Researcher: How can a nanobody grip a surface where greasy leucine and valine side chains lie among charged glutamate, aspartate and lysine? That is the problem posed by this site on an SH3 domain-containing protein from Chryseobacterium.

The target sequence is: MKYIYPKESNTNFIIQDSDGFTNLRKEKNSSSQILQKINTGEQVEVLDQNGDWWLVVSKEGKKGYVHKSRIKSE

The starting nanobody is: QVQLVESGGGVVQPGRSLRLSCAASGSISGIDLVGWYRQAPGKQRELVASIYLGNNSTNYADSVKGRFTISRDNSKNTMYLQMNSLKPEDTAVYYCYALRLRDGSGGYVKLYRYWGQGTQVTVSS

A model of the two together, with the target as the first chain:
């Protein structure tokens, strides 16, 4: 019997920012409330890739927006 | 629990088409994202196409844009991947994927991921 999901789920999306982190924001702009910081190398779940601000969920479970330039697909 | 069952894979010549189906059953209300991943030998699993059900936005990997189309038939709880103009590089095991988000405490969400068992697509002359 196979699992409902594979043991090793791979989202293939990680944060990459030369500052060492990027801000997870409430809205699709750089002036909106910062919900948390996400360190470079952390995986995120990408929900919506429409436009320049992608809707993601952090490993802590916070949903918000990150600019696509800070997301690396592996 | 959610169960996903893929079908429609096979061996086809380059330039031909295939249509993959993914039938969902179980506790399927409240799914937030559905999609297709694929994994070729020696490569990491990669996202092919997805639909975010919050706004019905679709997304595609660059390598399949213009050739593949993801769609749903809500009356049948079935998702499809129409694959046109197939290339040898599309050879992979294709997995149906679903994601459910549940509100947790403190405004955080919990992610529940569901995978099908996969269906093989082979594009070879």
């Amino acid at each position: 019997m196979k699992y409902i999901y594979p043991k090793e789920s791979n989202t293939n999306f990680i944060i990459q920012d030369s500052d060492g982190f990027t801000n997870l924001r409430k809205e699709k702009n750089s002036s909106s409330q910062i919900l948390q910081k996400i360190n470079t190398g952390e995986q995120v779940e990408v929900l919506d890739q429409n436009g320049d601000w992608w809707l993601v969920v952090s490993k802590e479970g916070k949903k918000g927006y990150v600019h696509k330039s800070r997301i690396k697909s592996e | 629990q959610v169960q996903l069952v893929e079908s429609g894979g096979g061996v086809v010549q380059p330039g031909r088409s295939l249509r993959l189906s993914c039938a969902a059953s179980g506790s399927i209300s409240g799914i937030d994202l559905v999609g297709w991943y694929r994994q070729a030998p020696g490569k990491q699993r990669e996202l092919v196409a997805s639909i975010y059900l919050g706004n019905n936005s679709t997304n595609y990997a660059d390598s399949v844009k213009g050739r593949f189309t993801i769609s749903r038939d809500n009356s049948k709880n079935t998702m499809y991947l129409q694959m046109n103009s197939l290339k040898p590089e599309d050879t992979a095991v294709y997995y149906c994927y679903a994601l459910r988000l549940r509100d947790g405490s403190g405004g955080y969400v919990k992610l529940y991921r569901y995978w099908g068992q996969g269906t093989q697509v082979t594009v070879s002359s």

Modeller: It has to cover the nonpolar patches while giving buried charges a partner. Structures and binding changes here are computed predictions, unconfirmed by measurement. Positions run sequentially along each chain, rather than by an antibody numbering scheme.

Researcher: What happens with L to W at position 101 and Y to L at position 114, both in the nanobody's CDR3 loop?

Modeller: The pair is predicted to impair binding severely. L101 rests against target L47, and Y114 grazes target Y5, but the variant has no reliable pose. Tryptophan may be too bulky, though either substitution could be responsible.

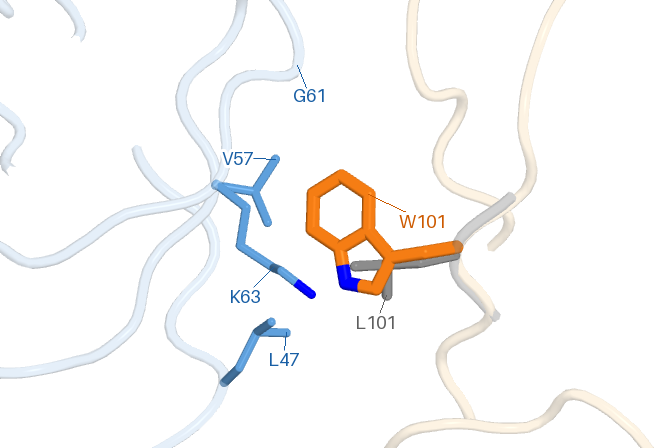
L to W at position 101, overlaid on the earlier pose near target L47, V57, G61 and K63, with the old side chain gray, the new orange and target residues blue. Here and below, any dashes link polar atoms that lie close in one sampled model; some don't hold up in repeat predictions, and the text doesn't count them.

Researcher: And D to Y at position 103 with Y to D at position 108, in the same loop?

Modeller: These are predicted to improve binding. D103 has no stable contact, whereas Y103 hydrogen-bonds to target K63. Y108 lies against target E60, G61 and K62; D108 keeps only K62 but forms a salt bridge with it. Both plausibly suit the lysines, and this becomes the working design.

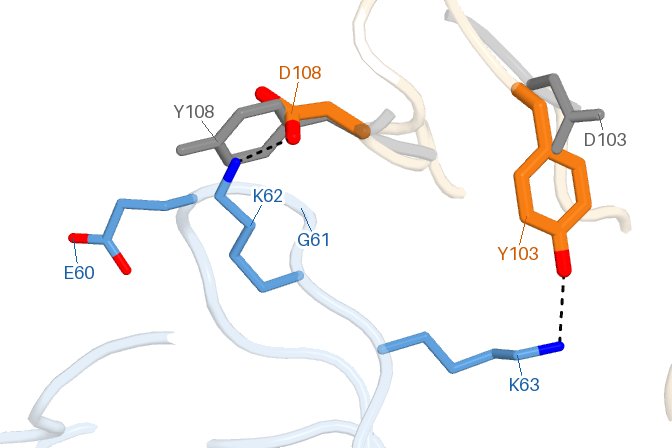
D to Y at position 103 and Y to D at position 108, with target E60 to K63.

Researcher: What about N to Y at position 59, in CDR2, and R to Q at position 113, in CDR3?

Modeller: Predicted binding is greatly impaired, with no dependable pose. N59 hydrogen-bonds to the backbone of target Q49, and R113 forms a salt bridge with target E45. Neutral glutamine cannot replace that charge pairing, and tyrosine may not fit.

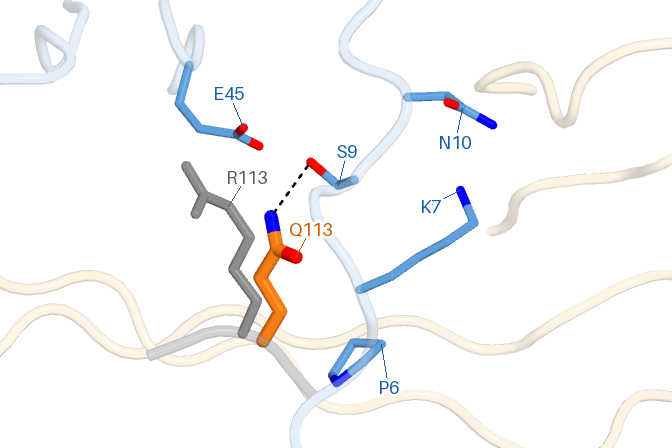
R to Q at position 113, near target S9, N10 and E45.

Researcher: Suppose we take L to F at position 33, in CDR1, and N to Q at position 55, in CDR2?

Modeller: That is predicted to impair binding sharply. L33 touches target L47, and N55 hydrogen-bonds to target D48. Both replacements are larger, so crowding is possible, but the variant's placement is too uncertain to tell.

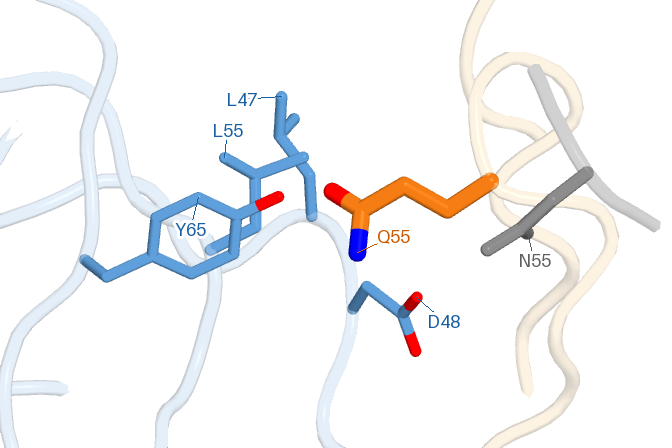
N to Q at position 55, overlaid on the earlier pose near target L47, D48 and L55.

Researcher: How does Y to R at position 103 fare with R to Y at position 113?

Modeller: The swap is predicted to impair binding. R103 loses the bond to target K63, perhaps through like-charge repulsion. Y113 hydrogen-bonds to target E45 but offers no opposite charge. The nanobody's Y97 bond to E45 and its D108 salt bridge also disappear.

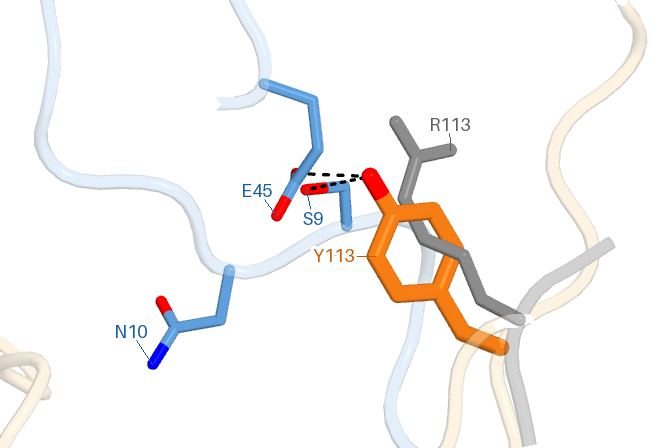
R to Y at position 113, with target S9, N10 and E45.

Researcher: And Y to I at position 97 with Y to L at position 103?

Modeller: Binding is predicted to be heavily impaired. The tyrosines hydrogen-bond to target E45 and K63 respectively, while their nonpolar replacements make no lasting contact. The D108 salt bridge goes too. Reach and a hydroxyl may both matter.

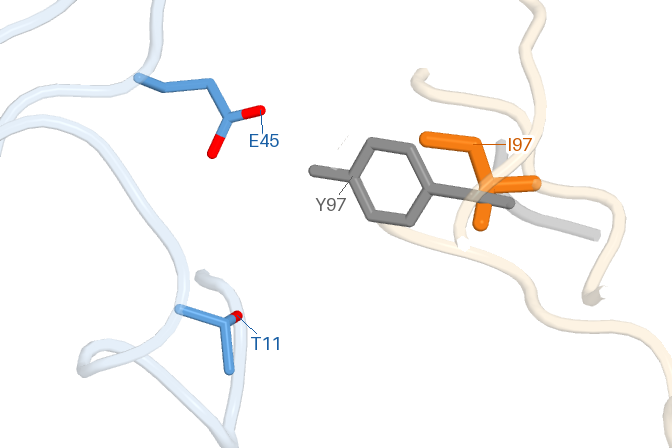
Y to I at position 97, with target T11 and E45.

Researcher: What of Y to F at position 103 and D to I at position 108?

Modeller: Together they are predicted to impair binding. Without the hydroxyl, F103 merely brushes target K63. I108 sits against target G61 and K62 but cannot form a salt bridge. Nonpolar contact seems a poor exchange beside these lysines.

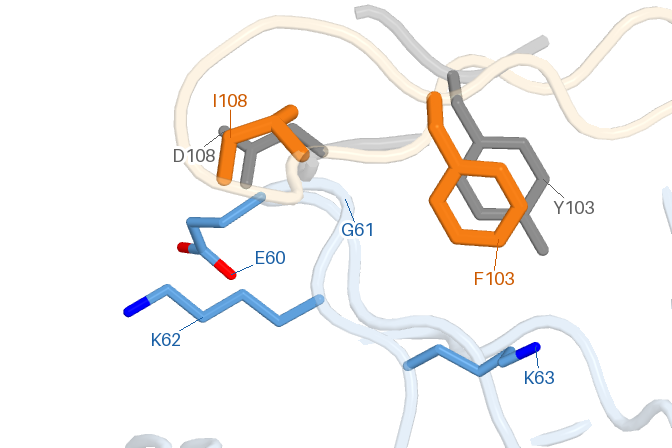
Y to F at position 103 and D to I at position 108, with target E60 to K63.

Researcher: In CDR2, what follows from Y to L at position 52 and N to Y at position 59?

Modeller: Binding is greatly impaired in the prediction, and no trustworthy pose emerges. Y52 spans target L47, D48 and L55, which leucine may be too small to cover. Both variants with Y59 lose their pose, casting suspicion on it without isolating it.

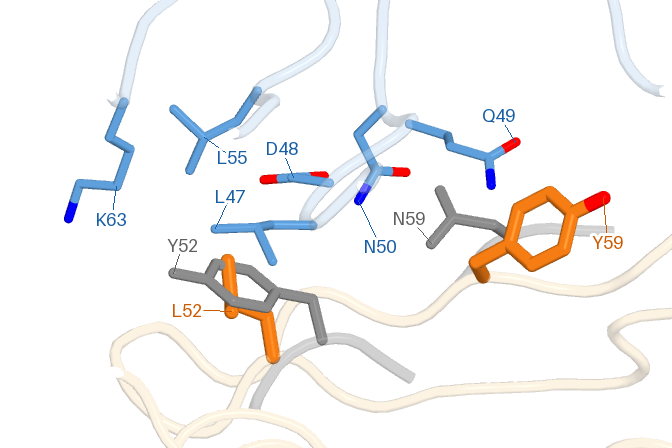
Y to L at position 52 and N to Y at position 59, near target L47 to N50 and L55.

Researcher: And V to I at position 34, in CDR1, with N to I at position 55?

Modeller: This combination is predicted to improve binding and becomes the working design. Position 34 has no consistent target contact either way. I55 gives up the hydrogen bond to target D48, yet nanobody S57 and the T58 backbone gain bonds to target N50. The loop may settle differently, though neither substitution can take sole credit.

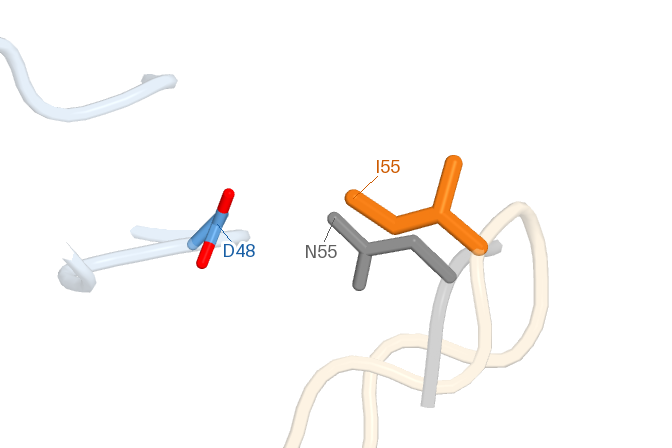
N to I at position 55, beside target D48.

Researcher: What about L to I at position 99, in CDR3, and D to N at position 108?

Modeller: The prediction is impaired binding. I99 lies against target E45, as leucine does. N108 replaces the salt bridge to target K62 with a hydrogen bond, so the lost charge may matter. Nanobody N59 also loses a bond to the backbone of target L47.

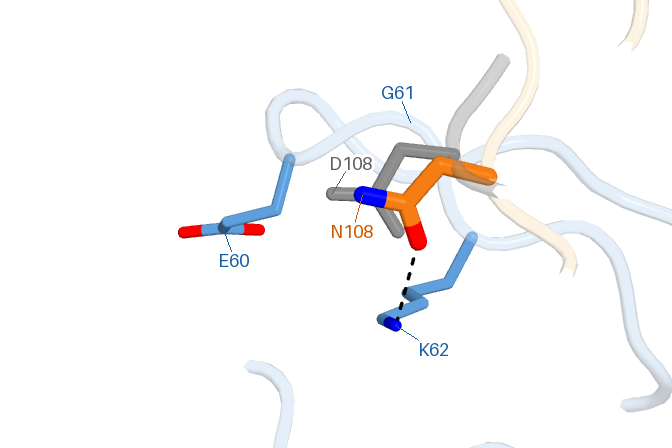
D to N at position 108, with target E60, G61 and K62.

Researcher: How about G to T at position 107 and R to K at position 113?

Modeller: They are predicted to impair binding. Unlike glycine, T107 touches target L35 and forms a backbone hydrogen bond with target K63. K113 retains the E45 salt bridge, though D108 packs less against target K62. The contacts do not readily explain the decline.

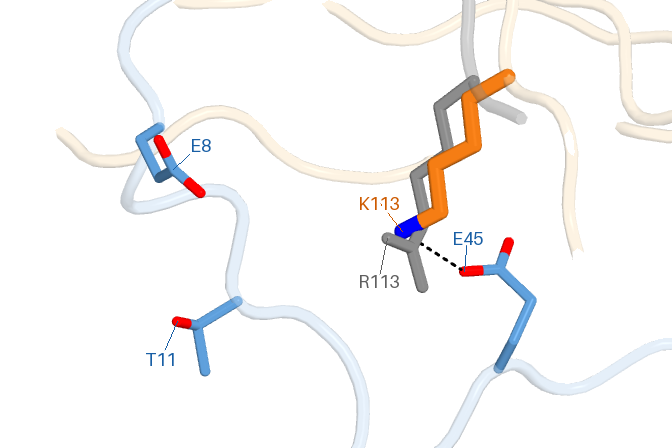
R to K at position 113, with target E8, T11 and E45.

Researcher: And L to R at position 101 with V to L at position 109?

Modeller: A large impairment of binding is predicted, without a credible pose. L101 now skims target L47 and K63, and the V109 backbone bonds to target G61. Arginine could repel K63, or leucine could disturb that backbone pairing.

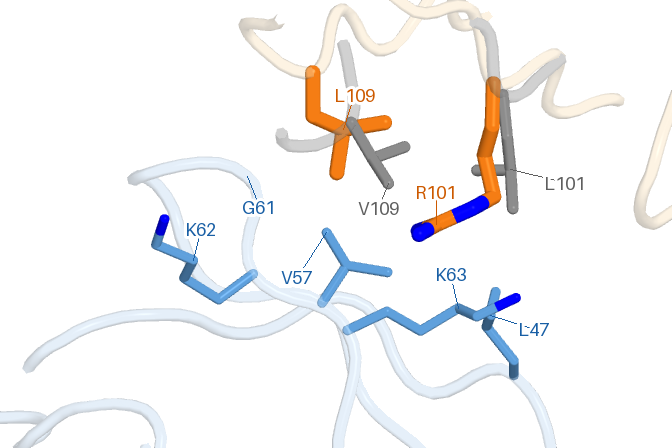
L to R at position 101 and V to L at position 109, overlaid on the earlier pose near target L47, V57, G61 and K63.

Researcher: What comes of I to T at position 55 and R to S at position 113?

Modeller: These are predicted to impair binding greatly, leaving the pose unresolved. I55 hardly meets target D48, whereas R113 pairs with target E45. Short, uncharged serine is therefore the likelier cause.

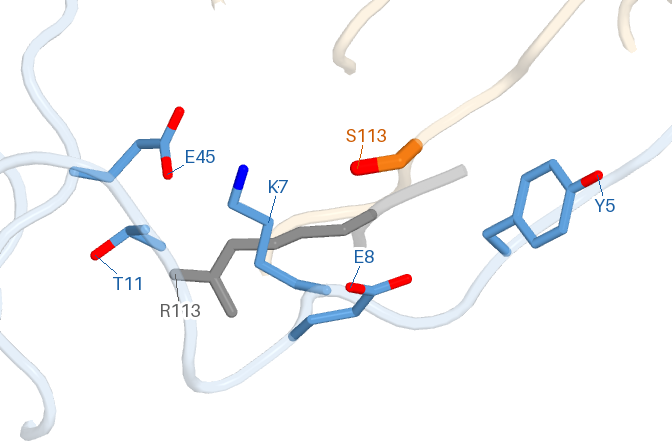
R to S at position 113, near target E8, T11 and E45.

Researcher: And L to V at position 33 with L to I at position 99?

Modeller: Impaired binding is predicted. V33 still touches target L47, and I99 contacts both target E45 and L47. However, nanobody T58, N59 and Y97 each lose hydrogen bonding. Branching nearer the backbone may shift the fit.

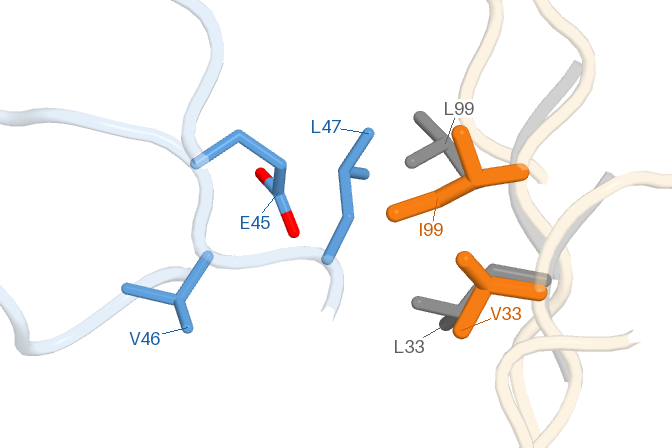
L to V at position 33 and L to I at position 99, with target E45, V46 and L47.

Researcher: What about N to I at position 59 and L to M at position 101?

Modeller: Predicted binding is badly impaired. The N59 amide bonds to target N50 and the backbone of L47 and Q49; I59 only leans on target V46 and Q49. Nanobody S57 and T58 also release N50. M101 settles against target L47, apparently too little compensation.

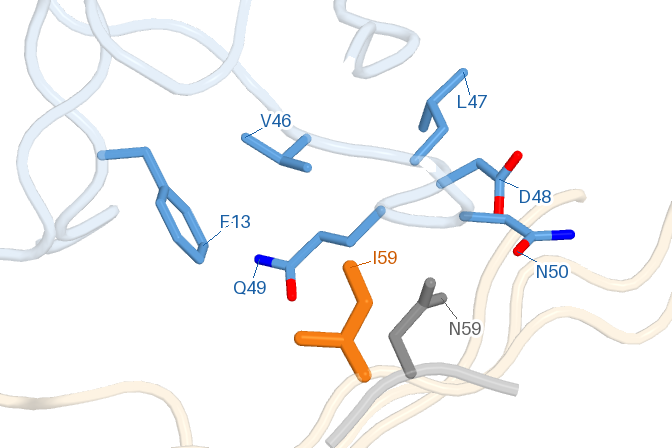
N to I at position 59, with target F13 and V46 to N50.

Researcher: And G to E at position 106 with G to T at position 107?

Modeller: The pair is predicted to improve binding, giving a new working design. Neither glycine holds the target. E106 lightly touches target K26 and K63, where negative charge should suit. T107 again meets target L35 and bonds backbone to backbone with K63, while nanobody Y103 and V109 gain packing on K63. This suggests lysine at 113 caused the earlier decline, although E106 could also be making the difference.

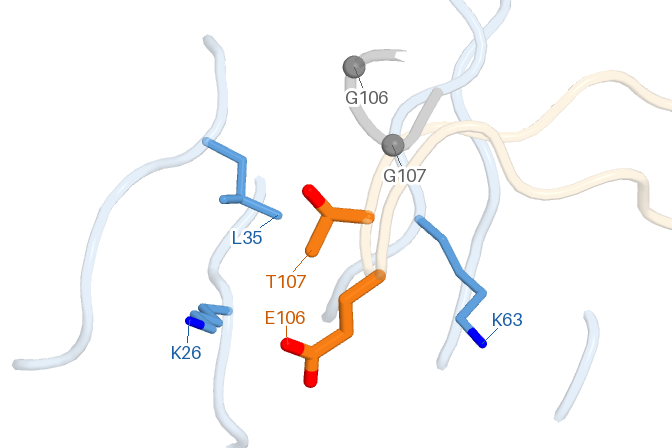
G to E at position 106 and G to T at position 107, with the old binder overlaid on the new pose near target K26, L35 and K63.

Researcher: What about L to V at position 53, in CDR2, and R to E at position 102, in CDR3?

Modeller: Predicted binding is essentially unchanged, so the working design stays. Neither position engages the target before or after, and a few contacts lost elsewhere have little apparent effect.

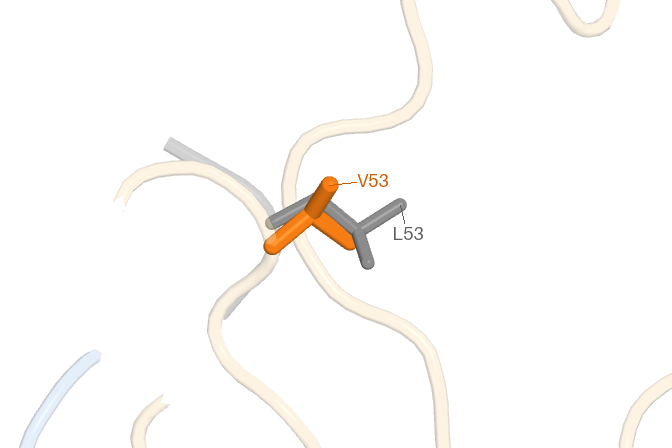
L to V at position 53, with no target residue close enough to draw.

Researcher: Which design is best overall?

Modeller: The one carrying I34, I55, Y103, E106, T107 and D108. It is predicted to bind far better than the start, with moderate confidence in its interface.

Its sequence is: QVQLVESGGGVVQPGRSLRLSCAASGSISGIDLIGWYRQAPGKQRELVASIYLGINSTNYADSVKGRFTISRDNSKNTMYLQMNSLKPEDTAVYYCYALRLRYGSETDVKLYRYWGQGTQVTVSS

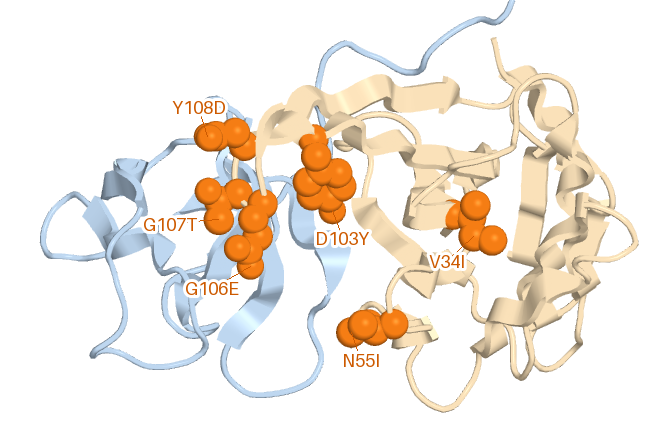
The final complex, with the target pale blue, the binder pale orange and side chains that differ from the start as orange spheres.

Researcher: So what does this target want from a binder?

Modeller: The predictions favor nanobody R113 and Y97 as polar partners for target E45, and D108 opposite target K62. Around target K63 they favor tyrosine at 103 and the E106 and T107 pair, with the V109 backbone bonded to target G61. Nanobody L33 and Y52 cover target L47, while V109 and L111 cover target V57. Small polar side chains at 57 and 59 bond along target L47 to N50.

Because substitutions come in pairs, individual blame remains an inference. Still, the predictions argue against replacing R113, even with lysine, removing the charge at 108, losing the hydroxyls at 97 and 103, or putting bulky or nonpolar residues at 59. They also favor keeping leucine at 33, 99 and 101.